The target is a bacterial carboxymuconolactone decarboxylase-like domain-containing protein.

Target sequence: MARIPLVTREAIPESEQGAYDAFMESRGGRPNVGPYSLVAHMPEMAQRLESLRTYIRAEESLPQKLQELVMISVASEMGCAFIWYAHAAAARDIGVRGDIIDNLREQKALTGLDADDQLVVNFTRELLQNRKVSQATFDAASSRFGQRGTMTLTNLIACYAVLAYNMNTYELEAPEHPTEKGLPQ

Starting binder: GSIIPSPEQVEEILDAALAYLKRQGVEVDEEEANKLRAEIVKLFARSGEEALKYDAKKLASHVLLSHYFR

Modelled complex:
Amino acid sequence: MARIPLVTREAIPESEQGAYDAFMESRGGRPNVGPYSLVAHMPEMAQRLESLRTYIRAEESLPQKLQELVMISVASEMGCAFIWYAHAAAARDIGVRGDIIDNLREQKALTGLDADDQLVVNFTRELLQNRKVSQATFDAASSRFGQRGTMTLTNLIACYAVLAYNMNTYELEAPEHPTEKGLPQ
Amino acid sequence: GSIIPSPEQVEEILDAALAYLKRQGVEVDEEEANKLRAEIVKLFARSGEEALKYDAKKLASHVLLSHYFR
């Protein structure tokens, strides 16, 4: 059980209940679980986070396959089971090889990847592990994805790190019956 | 190969998904339930016989993650 109760409208300060209602409506019937059930306790913040996330996810400068690799790399590096289960399944659904998913889950070195896959995983690992991106990795990202794509990559990592921190702080329960293997303990 | 699930398979998976959502304090209306049914059919179309290797609870989990959390 998470360290915070399921969000309810009545728990929201009256002055923010309008923002809560707007956020829940913008979710279009999406369930009050996962990271959105955590952040909705502060609905102004939740709306801004979701707005940023959807904008970044829509960016064409970073293809969707590469975005999935980034998100599962973030989930593995930060030990976030919920993001891992959701996005490992998504990666598999769009054709990411199972051995790549396995090596990301186990935080093993990746071999035999195409250059773009290797680049976004290296970038993600360096940024999260070292809090800096090496000059060589930066130059490669800038050359391959341009300034816009490099900023998209950086902020995709940041958005999912925010979600992971919230889930790790509040100990959100993992999905009950995942089809993917879970992160190691 | 793509396969078409039986109505009974779809309802079994849907029931598992709705039970999970209910335990999380979420109720969905019939319109949303129909969206979930469509997602279940898409899962079988995309995954084919591989979907048959999983029980209804796992398929429900996969559909919910795909539909709500991506």

All structures and effects on binding described here are computed predictions, not laboratory measurements.

Q: With the starting binder as the baseline, is Arg70→Pro predicted to weaken the interaction with the target?

A: No, the modelled interaction tightens. Arg70, the binder's last residue, only grazes target Arg53, Arg57 and His87, whereas Pro70 hydrogen bonds to Arg53 through its backbone. Binder Phe69 also gains contact with target Gly34, while binder Gln24 loses target Val33. Removing a positive side chain from beside the target's arginines plausibly eases repulsion. Pro70 joins the baseline.

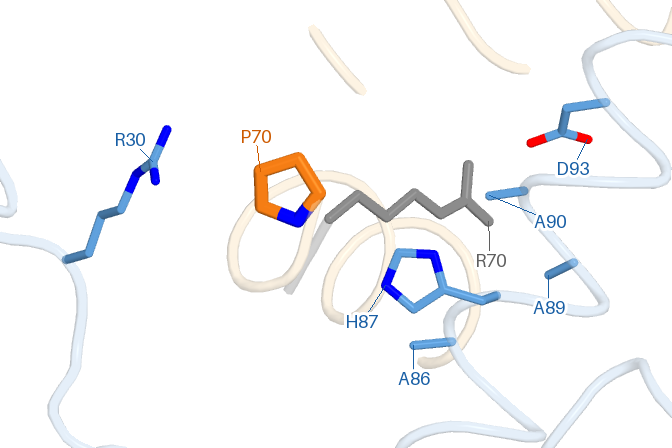
Arg70→Pro, with the old side chain in gray, the new one in orange, and target residues including Arg30, His87 and Asp93 in blue. In every panel, a dashed line is a polar contact in that particular model; the discussion ignores those that don't recur across predictions.

Q: If Ser61→Met were the only difference from the baseline, would predicted binding remain the same?

A: No, it is expected to increase. Ser61, in binder helix 4, touches target His177 and hydrogen bonds to its backbone. Methionine gives up that bond but lies along target Pro175, Glu176 and His177. Wider coverage of this loop by a long, flexible, nonpolar side chain seems to outweigh the lost bond. Met61 is carried forward.

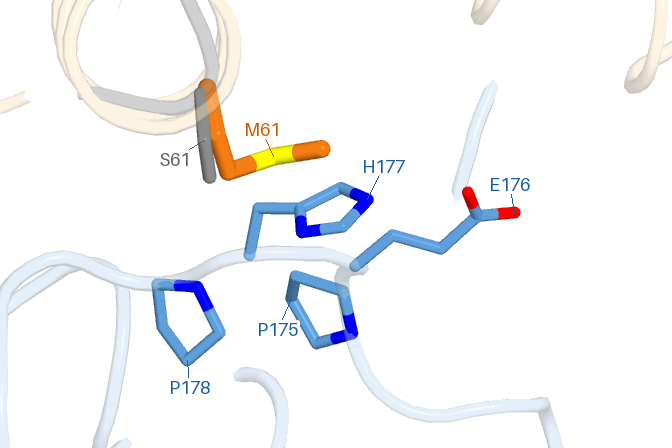
Ser61→Met beside target Pro175, Glu176, His177 and Pro178.

Q: Is the Lys58→Tyr variant predicted to bind less well than the baseline?

A: Yes, far less well in the model. Lys58, also in helix 4, rests against target His177. Tyrosine instead meets target Thr179 and hydrogen bonds to its backbone. Binder Tyr54 loses its packing there and binder His62 its hydrogen bond, so the ring may be displacing useful neighbours. Binder Met61 also loses target Glu176, although binder Glu32 gains target Pro31. Lys58 stays.

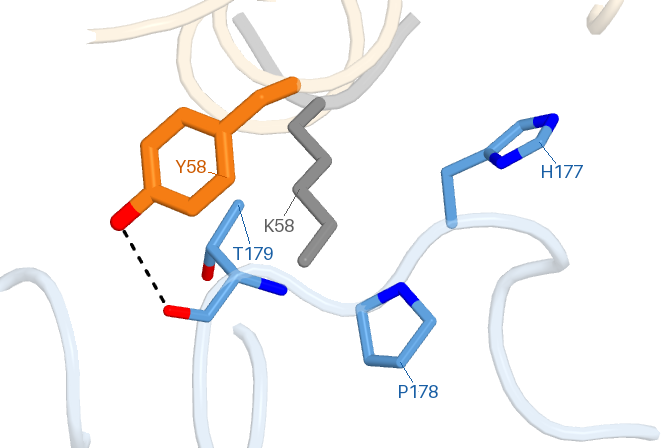
Lys58→Tyr with target His177, Pro178 and Thr179.

Q: Rate Tyr68→Glu for predicted binding: helps, hurts, or neutral?

A: Hurts, and badly. Tyr68, at the end of binder helix 4, lies against target Arg30 and Pro31. The variant cannot be placed reliably on the target, so there are no new contacts to interpret. Glutamate might look like a partner for arginine, but it lacks the broad ring that probably suits this surface. The baseline is unchanged.

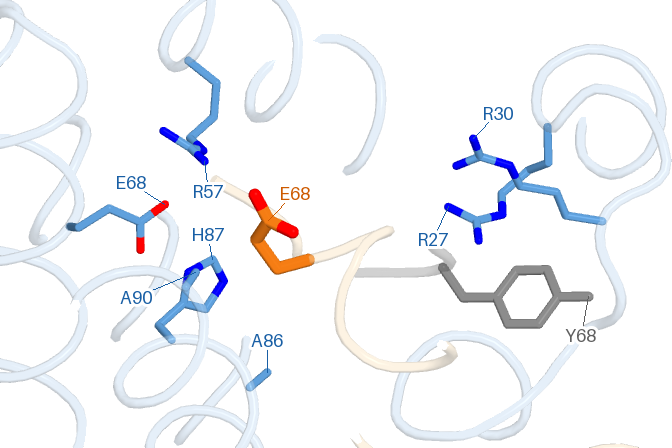
Tyr68→Glu laid onto the earlier design's pose, with target residues including Arg27, Arg30 and Arg57.

Q: Does Lys58→Thr weaken the modelled interaction?

A: Yes, it is predicted to weaken it. Threonine touches target Pro175 in place of His177, and the binder shifts. Binder Ser47 picks up target Pro178 and Thr179, and binder Leu21 meets target Pro31. However, target Glu176 loses its packing with binder Tyr20 and its salt bridge with binder Arg23. A short, branched side chain may lack the reach to hold the original arrangement. The swap is dropped.

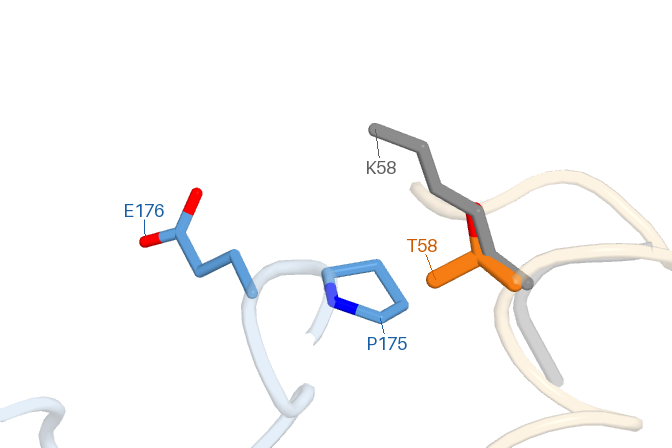
Lys58→Thr near target Pro175 and Glu176, with the old binder laid onto the new pose.

Q: If Phe69→Trp were the only change, would computed binding remain the same?

A: No, it would decrease sharply. Phe69, in the binder's tail, nestles among target Val33, Gly34, Pro35, Tyr36 and Phe82. Tryptophan reaches target Ala86 and Leu163 and hydrogen bonds to His87, but leaves Gly34 and Phe82. The binder moves, and its Tyr20 and Arg23 let go of target Glu176. The larger ring appears to make its new contacts at the expense of the wider fit, and it is not kept.

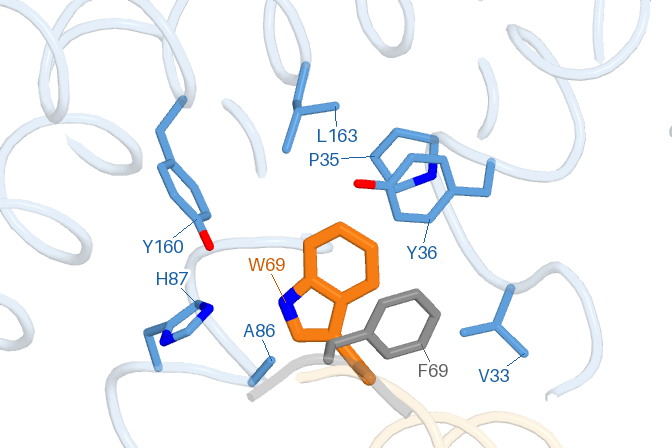
Phe69→Trp among target residues including Val33, Tyr36, His87 and Leu163.

Q: Is the Phe69→His variant expected to bind less well than the baseline?

A: Yes, less well. Histidine touches target Ala86 and hydrogen bonds to His87, but abandons phenylalanine's patch of Val33 through Tyr36 and Phe82. Binder Pro70 takes over the contacts with Pro35 and Tyr36. A smaller, more polar ring is probably a poor match for this largely nonpolar site. The baseline keeps Phe69.

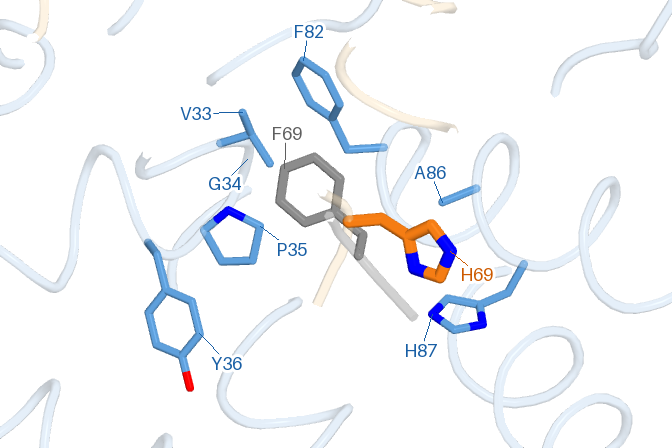
Phe69→His with target Val33 through Tyr36, Phe82, Ala86 and His87.

Q: Rate His62→Tyr together with Leu65→Phe: is the pair predicted to help, hurt, or be neutral?

A: It hurts predicted binding greatly. Both positions lie in binder helix 4. His62 hydrogen bonds to target Asp93 and Thr179, whereas tyrosine bonds to His177 and touches Pro178. Phe65 retains leucine's contacts with target Phe82, Tyr85 and Ala86 but loses Pro175. The binder shifts, parting its Tyr20 and Arg23 from target Glu176. The added bulk may crowd this helix face, though neither swap can be blamed individually. Both are discarded.

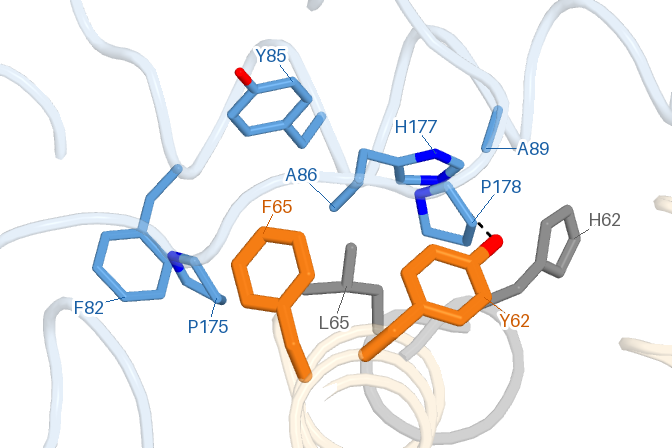
His62→Tyr and Leu65→Phe with target residues including Phe82, Tyr85, His177 and Pro178.

Q: Is Lys58→Gln predicted to weaken the interaction?

A: Yes, severely. Glutamine contacts target Pro175 instead of His177, and the binder adopts a different pose. Tyrosine, threonine and glutamine all lose this position's contact with His177, which suggests that lysine's slender reach, and perhaps its charge, helps seat the binder. Lys58 remains.

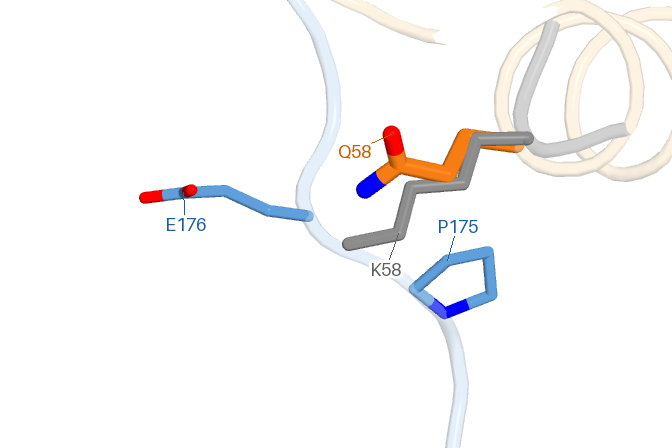
Lys58→Gln near target Pro175 and Glu176, with the old binder superimposed on the new pose.

Q: If Tyr68→Trp were the only difference from the baseline, would predicted binding hold steady?

A: No, it would fall a long way. Tyrosine sits against target Arg30 and Pro31, but the tryptophan variant has no trustworthy modelled position, so contacts cannot explain the result. Being aromatic is apparently not enough, and the fused rings may be too large. Tyr68 stays.

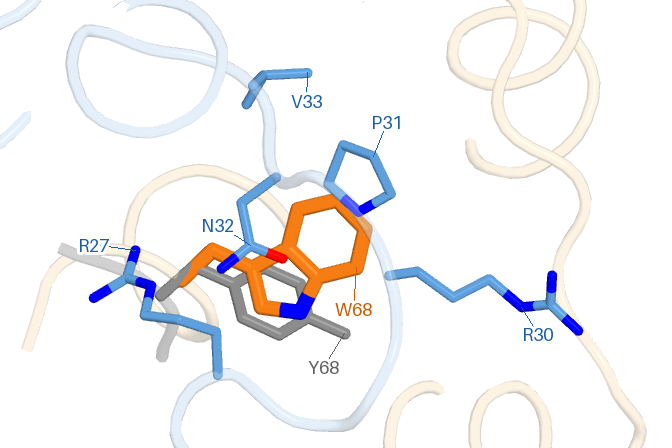
Tyr68→Trp with target Arg27 and Arg30 through Val33.

Q: Is the variant with Ser47→Arg and Phe69→Tyr predicted to bind less well than the baseline?

A: No, it is predicted to bind better. Ser47, in binder helix 2, scarcely reaches target Asp93. Arginine forms salt bridges with target Asp93 and Glu180, hydrogen bonds to the backbone of Ala89, and lies against Arg92 despite their like charges.

Binder Tyr69 preserves phenylalanine's packing, adds a hydrogen bond to the backbone of target Val33, and bonds to target His87 through its own backbone. Binder His62 also gains target Ala89, and the backbone of binder Pro70 bonds to target Tyr160. Both swaps look chemically favorable, but this variant cannot divide the credit. Both enter the baseline.

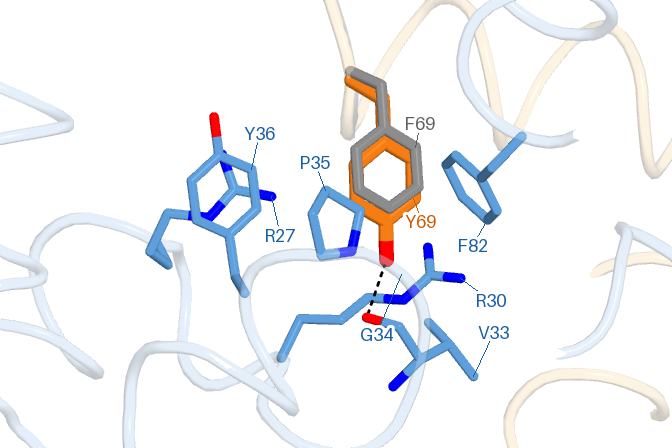
Phe69→Tyr with target residues including Val33, Gly34, Pro35, Tyr36 and Phe82.

Q: Rate Arg47→Gly for modelled binding: helps, hurts, or neutral?

A: Hurts, by a wide margin. Glycine loses arginine's salt bridges and hydrogen bond and merely brushes target Pro178 and Thr179. The pose shifts, and the backbone bonds from binder Tyr69 to target His87 and from binder Pro70 to target Tyr160 disappear. This supports a real role for Arg47, although glycine may also loosen the helix. Arg47 is retained.

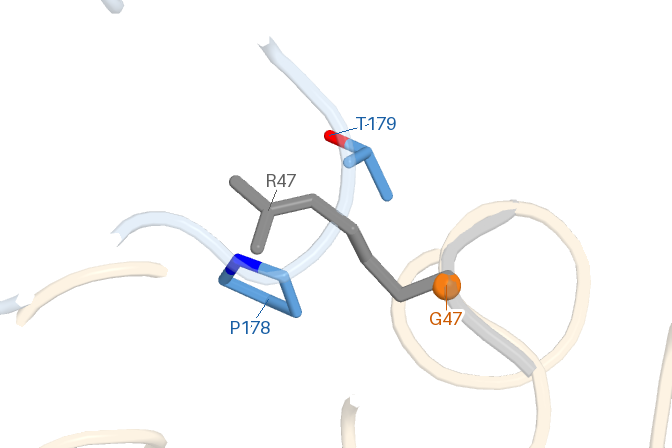
Arg47→Gly near target Pro178 and Thr179, with the old binder laid onto the new pose.

Q: Does Tyr20→Ile weaken the computed interaction?

A: No, it is essentially unaffected. In binder helix 1, either side chain leans on target Glu176. That contact seems to need neither a ring nor a hydroxyl. With no clear gain, the baseline keeps Tyr20.

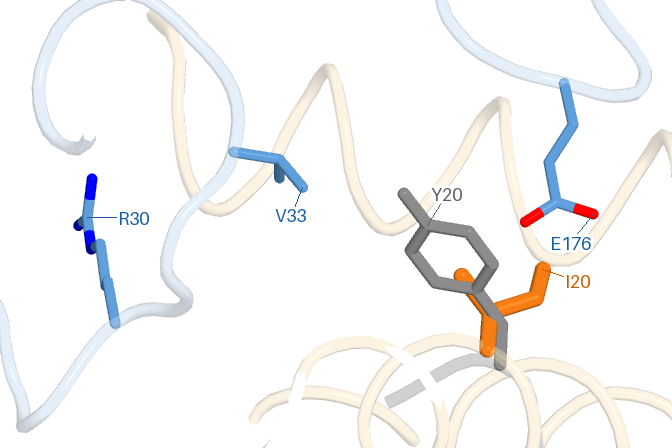
Tyr20→Ile with target Arg30, Val33 and Glu176.

Q: If Gln24→Arg were the only change, would predicted binding remain the same?

A: Yes, about the same. Arginine preserves this helix 1 position's contact with target Val33 and adds a salt bridge to target Glu173, while binder Tyr69 gains a hydrogen bond to the backbone of target Gly34. The contacts do not explain the lack of benefit, though the cost of shedding water can offset a salt bridge. Gln24 stays.

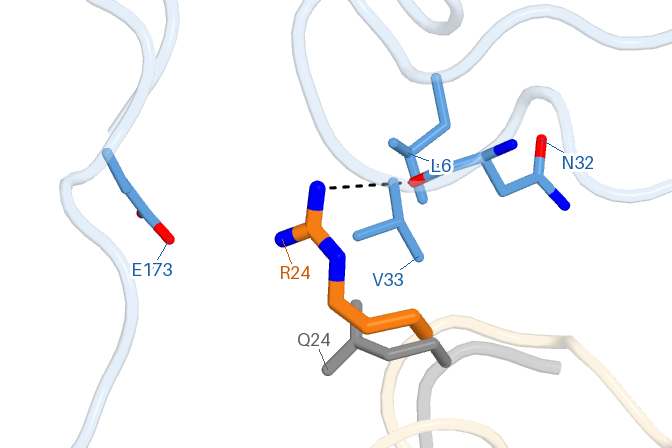
Gln24→Arg with target Leu6, Asn32, Val33 and Glu173.

Q: Is the variant with Arg47→Trp and Tyr69→Trp expected to bind less well than the baseline?

A: Yes, far less well. Trp47 hydrogen bonds to target Asp93 but cannot replace arginine's salt bridges. Trp69 covers the same patch as tyrosine, without the hydrogen bonds to target Val33 and His87. Binder His62 also loses target Ala89 and Thr179, while binder Val28 and Glu32 reach target Pro31. Lost polar contacts and extra bulk could both matter, and the share of each swap is unknown. Neither is adopted.

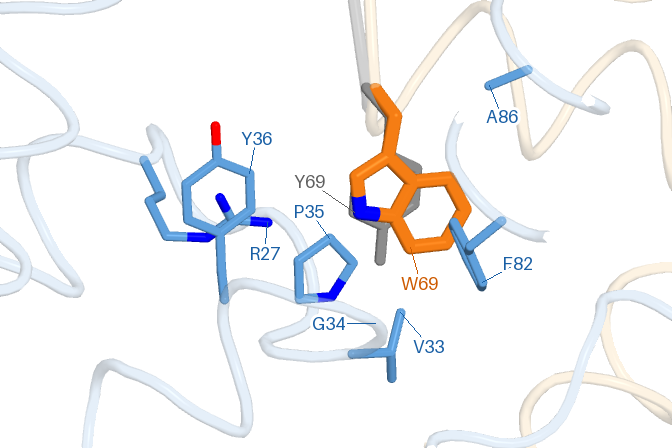
Tyr69→Trp with target residues including Val33, Pro35, Tyr36 and Phe82.

Q: Rate Tyr68→Asp plus Pro70→Thr for predicted binding: helps, hurts, or neutral?

A: Hurts heavily. In this baseline, Tyr68 rests on target Arg30 and bonds through its backbone to target Arg27. Aspartate trades these for a salt bridge with Arg27. Thr70 touches target Phe82 but lacks proline's backbone bonds to target Arg53 and Tyr160. Between them, binder Tyr69 loses its hydrogen bonds and its contact with target Tyr36. The pair seems to unsettle the whole tail, and both swaps are set aside.

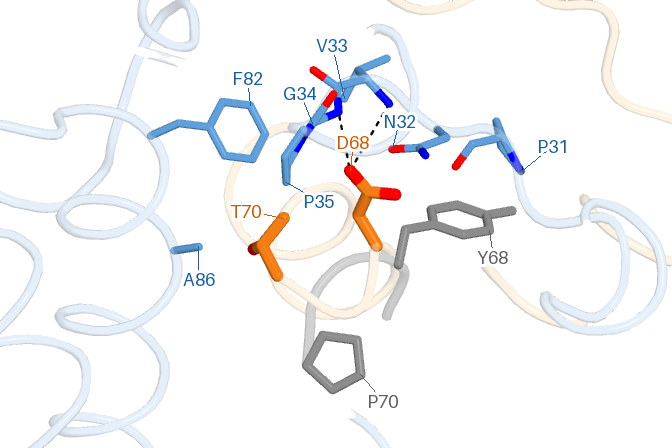
Tyr68→Asp and Pro70→Thr with target Pro31 through Pro35, Phe82 and Ala86.

Q: Do Arg47→His and Tyr68→Trp together weaken the modelled interaction?

A: Yes, it is predicted to be much weaker. The binder's placement is too uncertain to read contacts from. Histidine is shorter than arginine and mostly uncharged, so it is unlikely to bridge target Asp93 and Glu180. However, Trp68 fares badly by itself on an earlier baseline, so histidine's own cost is unclear. The baseline stands.

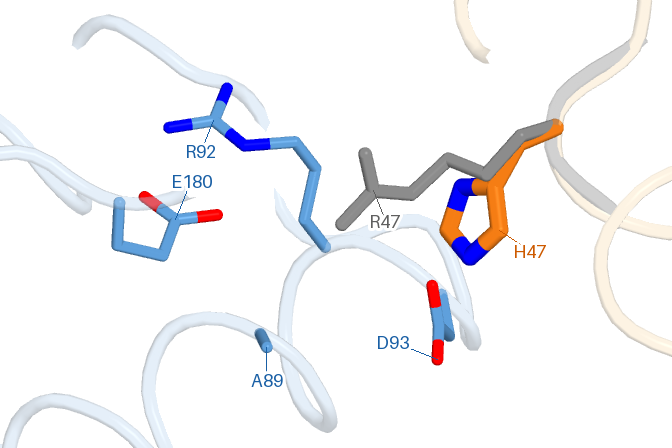
Arg47→His laid onto the earlier design's pose, with target Ala89, Arg92, Asp93 and Glu180.

Q: If Tyr68→Phe were the only difference from the baseline, would computed binding remain the same?

A: Yes, roughly the same. Phenylalanine lies against target Arg30 and Pro31. The backbone bond to target Arg27 goes, as does the one from binder Pro70 to target Tyr160, at little apparent cost. Alongside the acidic and tryptophan variants, this suggests that a single aromatic ring matters here and the hydroxyl is optional. Tyr68 is kept.

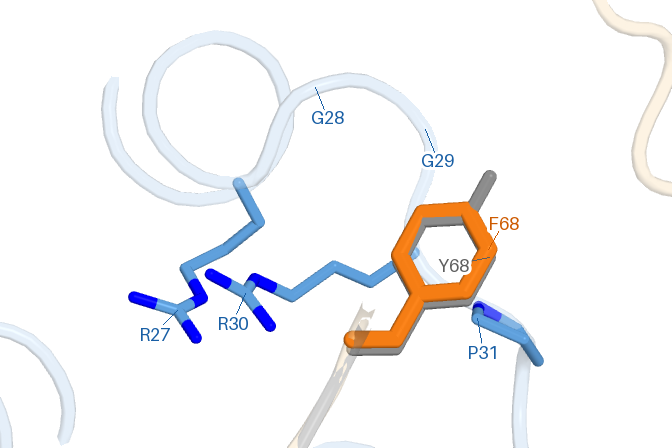
Tyr68→Phe with target Arg27 through Pro31.

The best design overall carries Ser47→Arg, Ser61→Met, Phe69→Tyr and Arg70→Pro. It is predicted to bind far better than the starting binder, and its interface is modelled with confidence.

Final binder: GSIIPSPEQVEEILDAALAYLKRQGVEVDEEEANKLRAEIVKLFARRGEEALKYDAKKLAMHVLLSHYYP

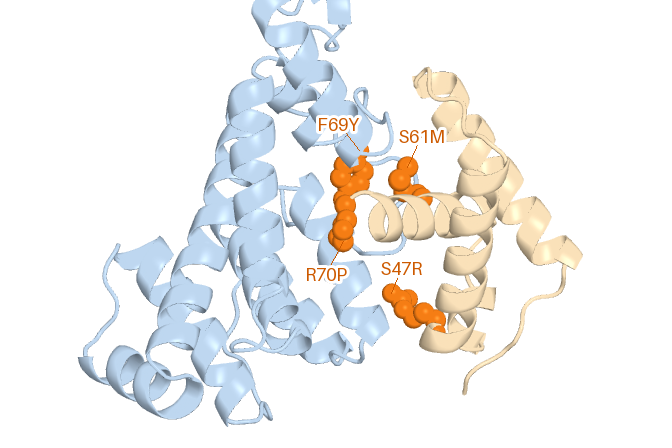
The whole final complex, with the target in pale blue, the binder in pale orange, and side chains that differ from the start as orange spheres.

The predictions favor an interface carried by binder helix 4 and the tail, supported by arginine at position 47 reaching target Asp93 and Glu180. Along helix 4, they favor lysine at 58 and methionine at 61 against the target loop around His177. His62, bonded to target Asp93 and Thr179, and Leu65, against target Phe82, Tyr85 and Ala86, are preferred as a pair over larger aromatics. Position 68 suits tyrosine or phenylalanine beside target Arg30. Position 69 suits a ring of that size among target Val33 through Tyr36 and Phe82, with tyrosine appearing in the best design but never compared with phenylalanine in isolation. At 70, proline is favored over arginine near target Arg53. Binder positions 20 and 24 tolerate the swaps tried.

The predictions argue against replacing the binder's Arg47 or Lys58, against an acid at 68, histidine at 69, or tryptophan at either, and against gaining a local hydrogen bond at the price of the surrounding fit.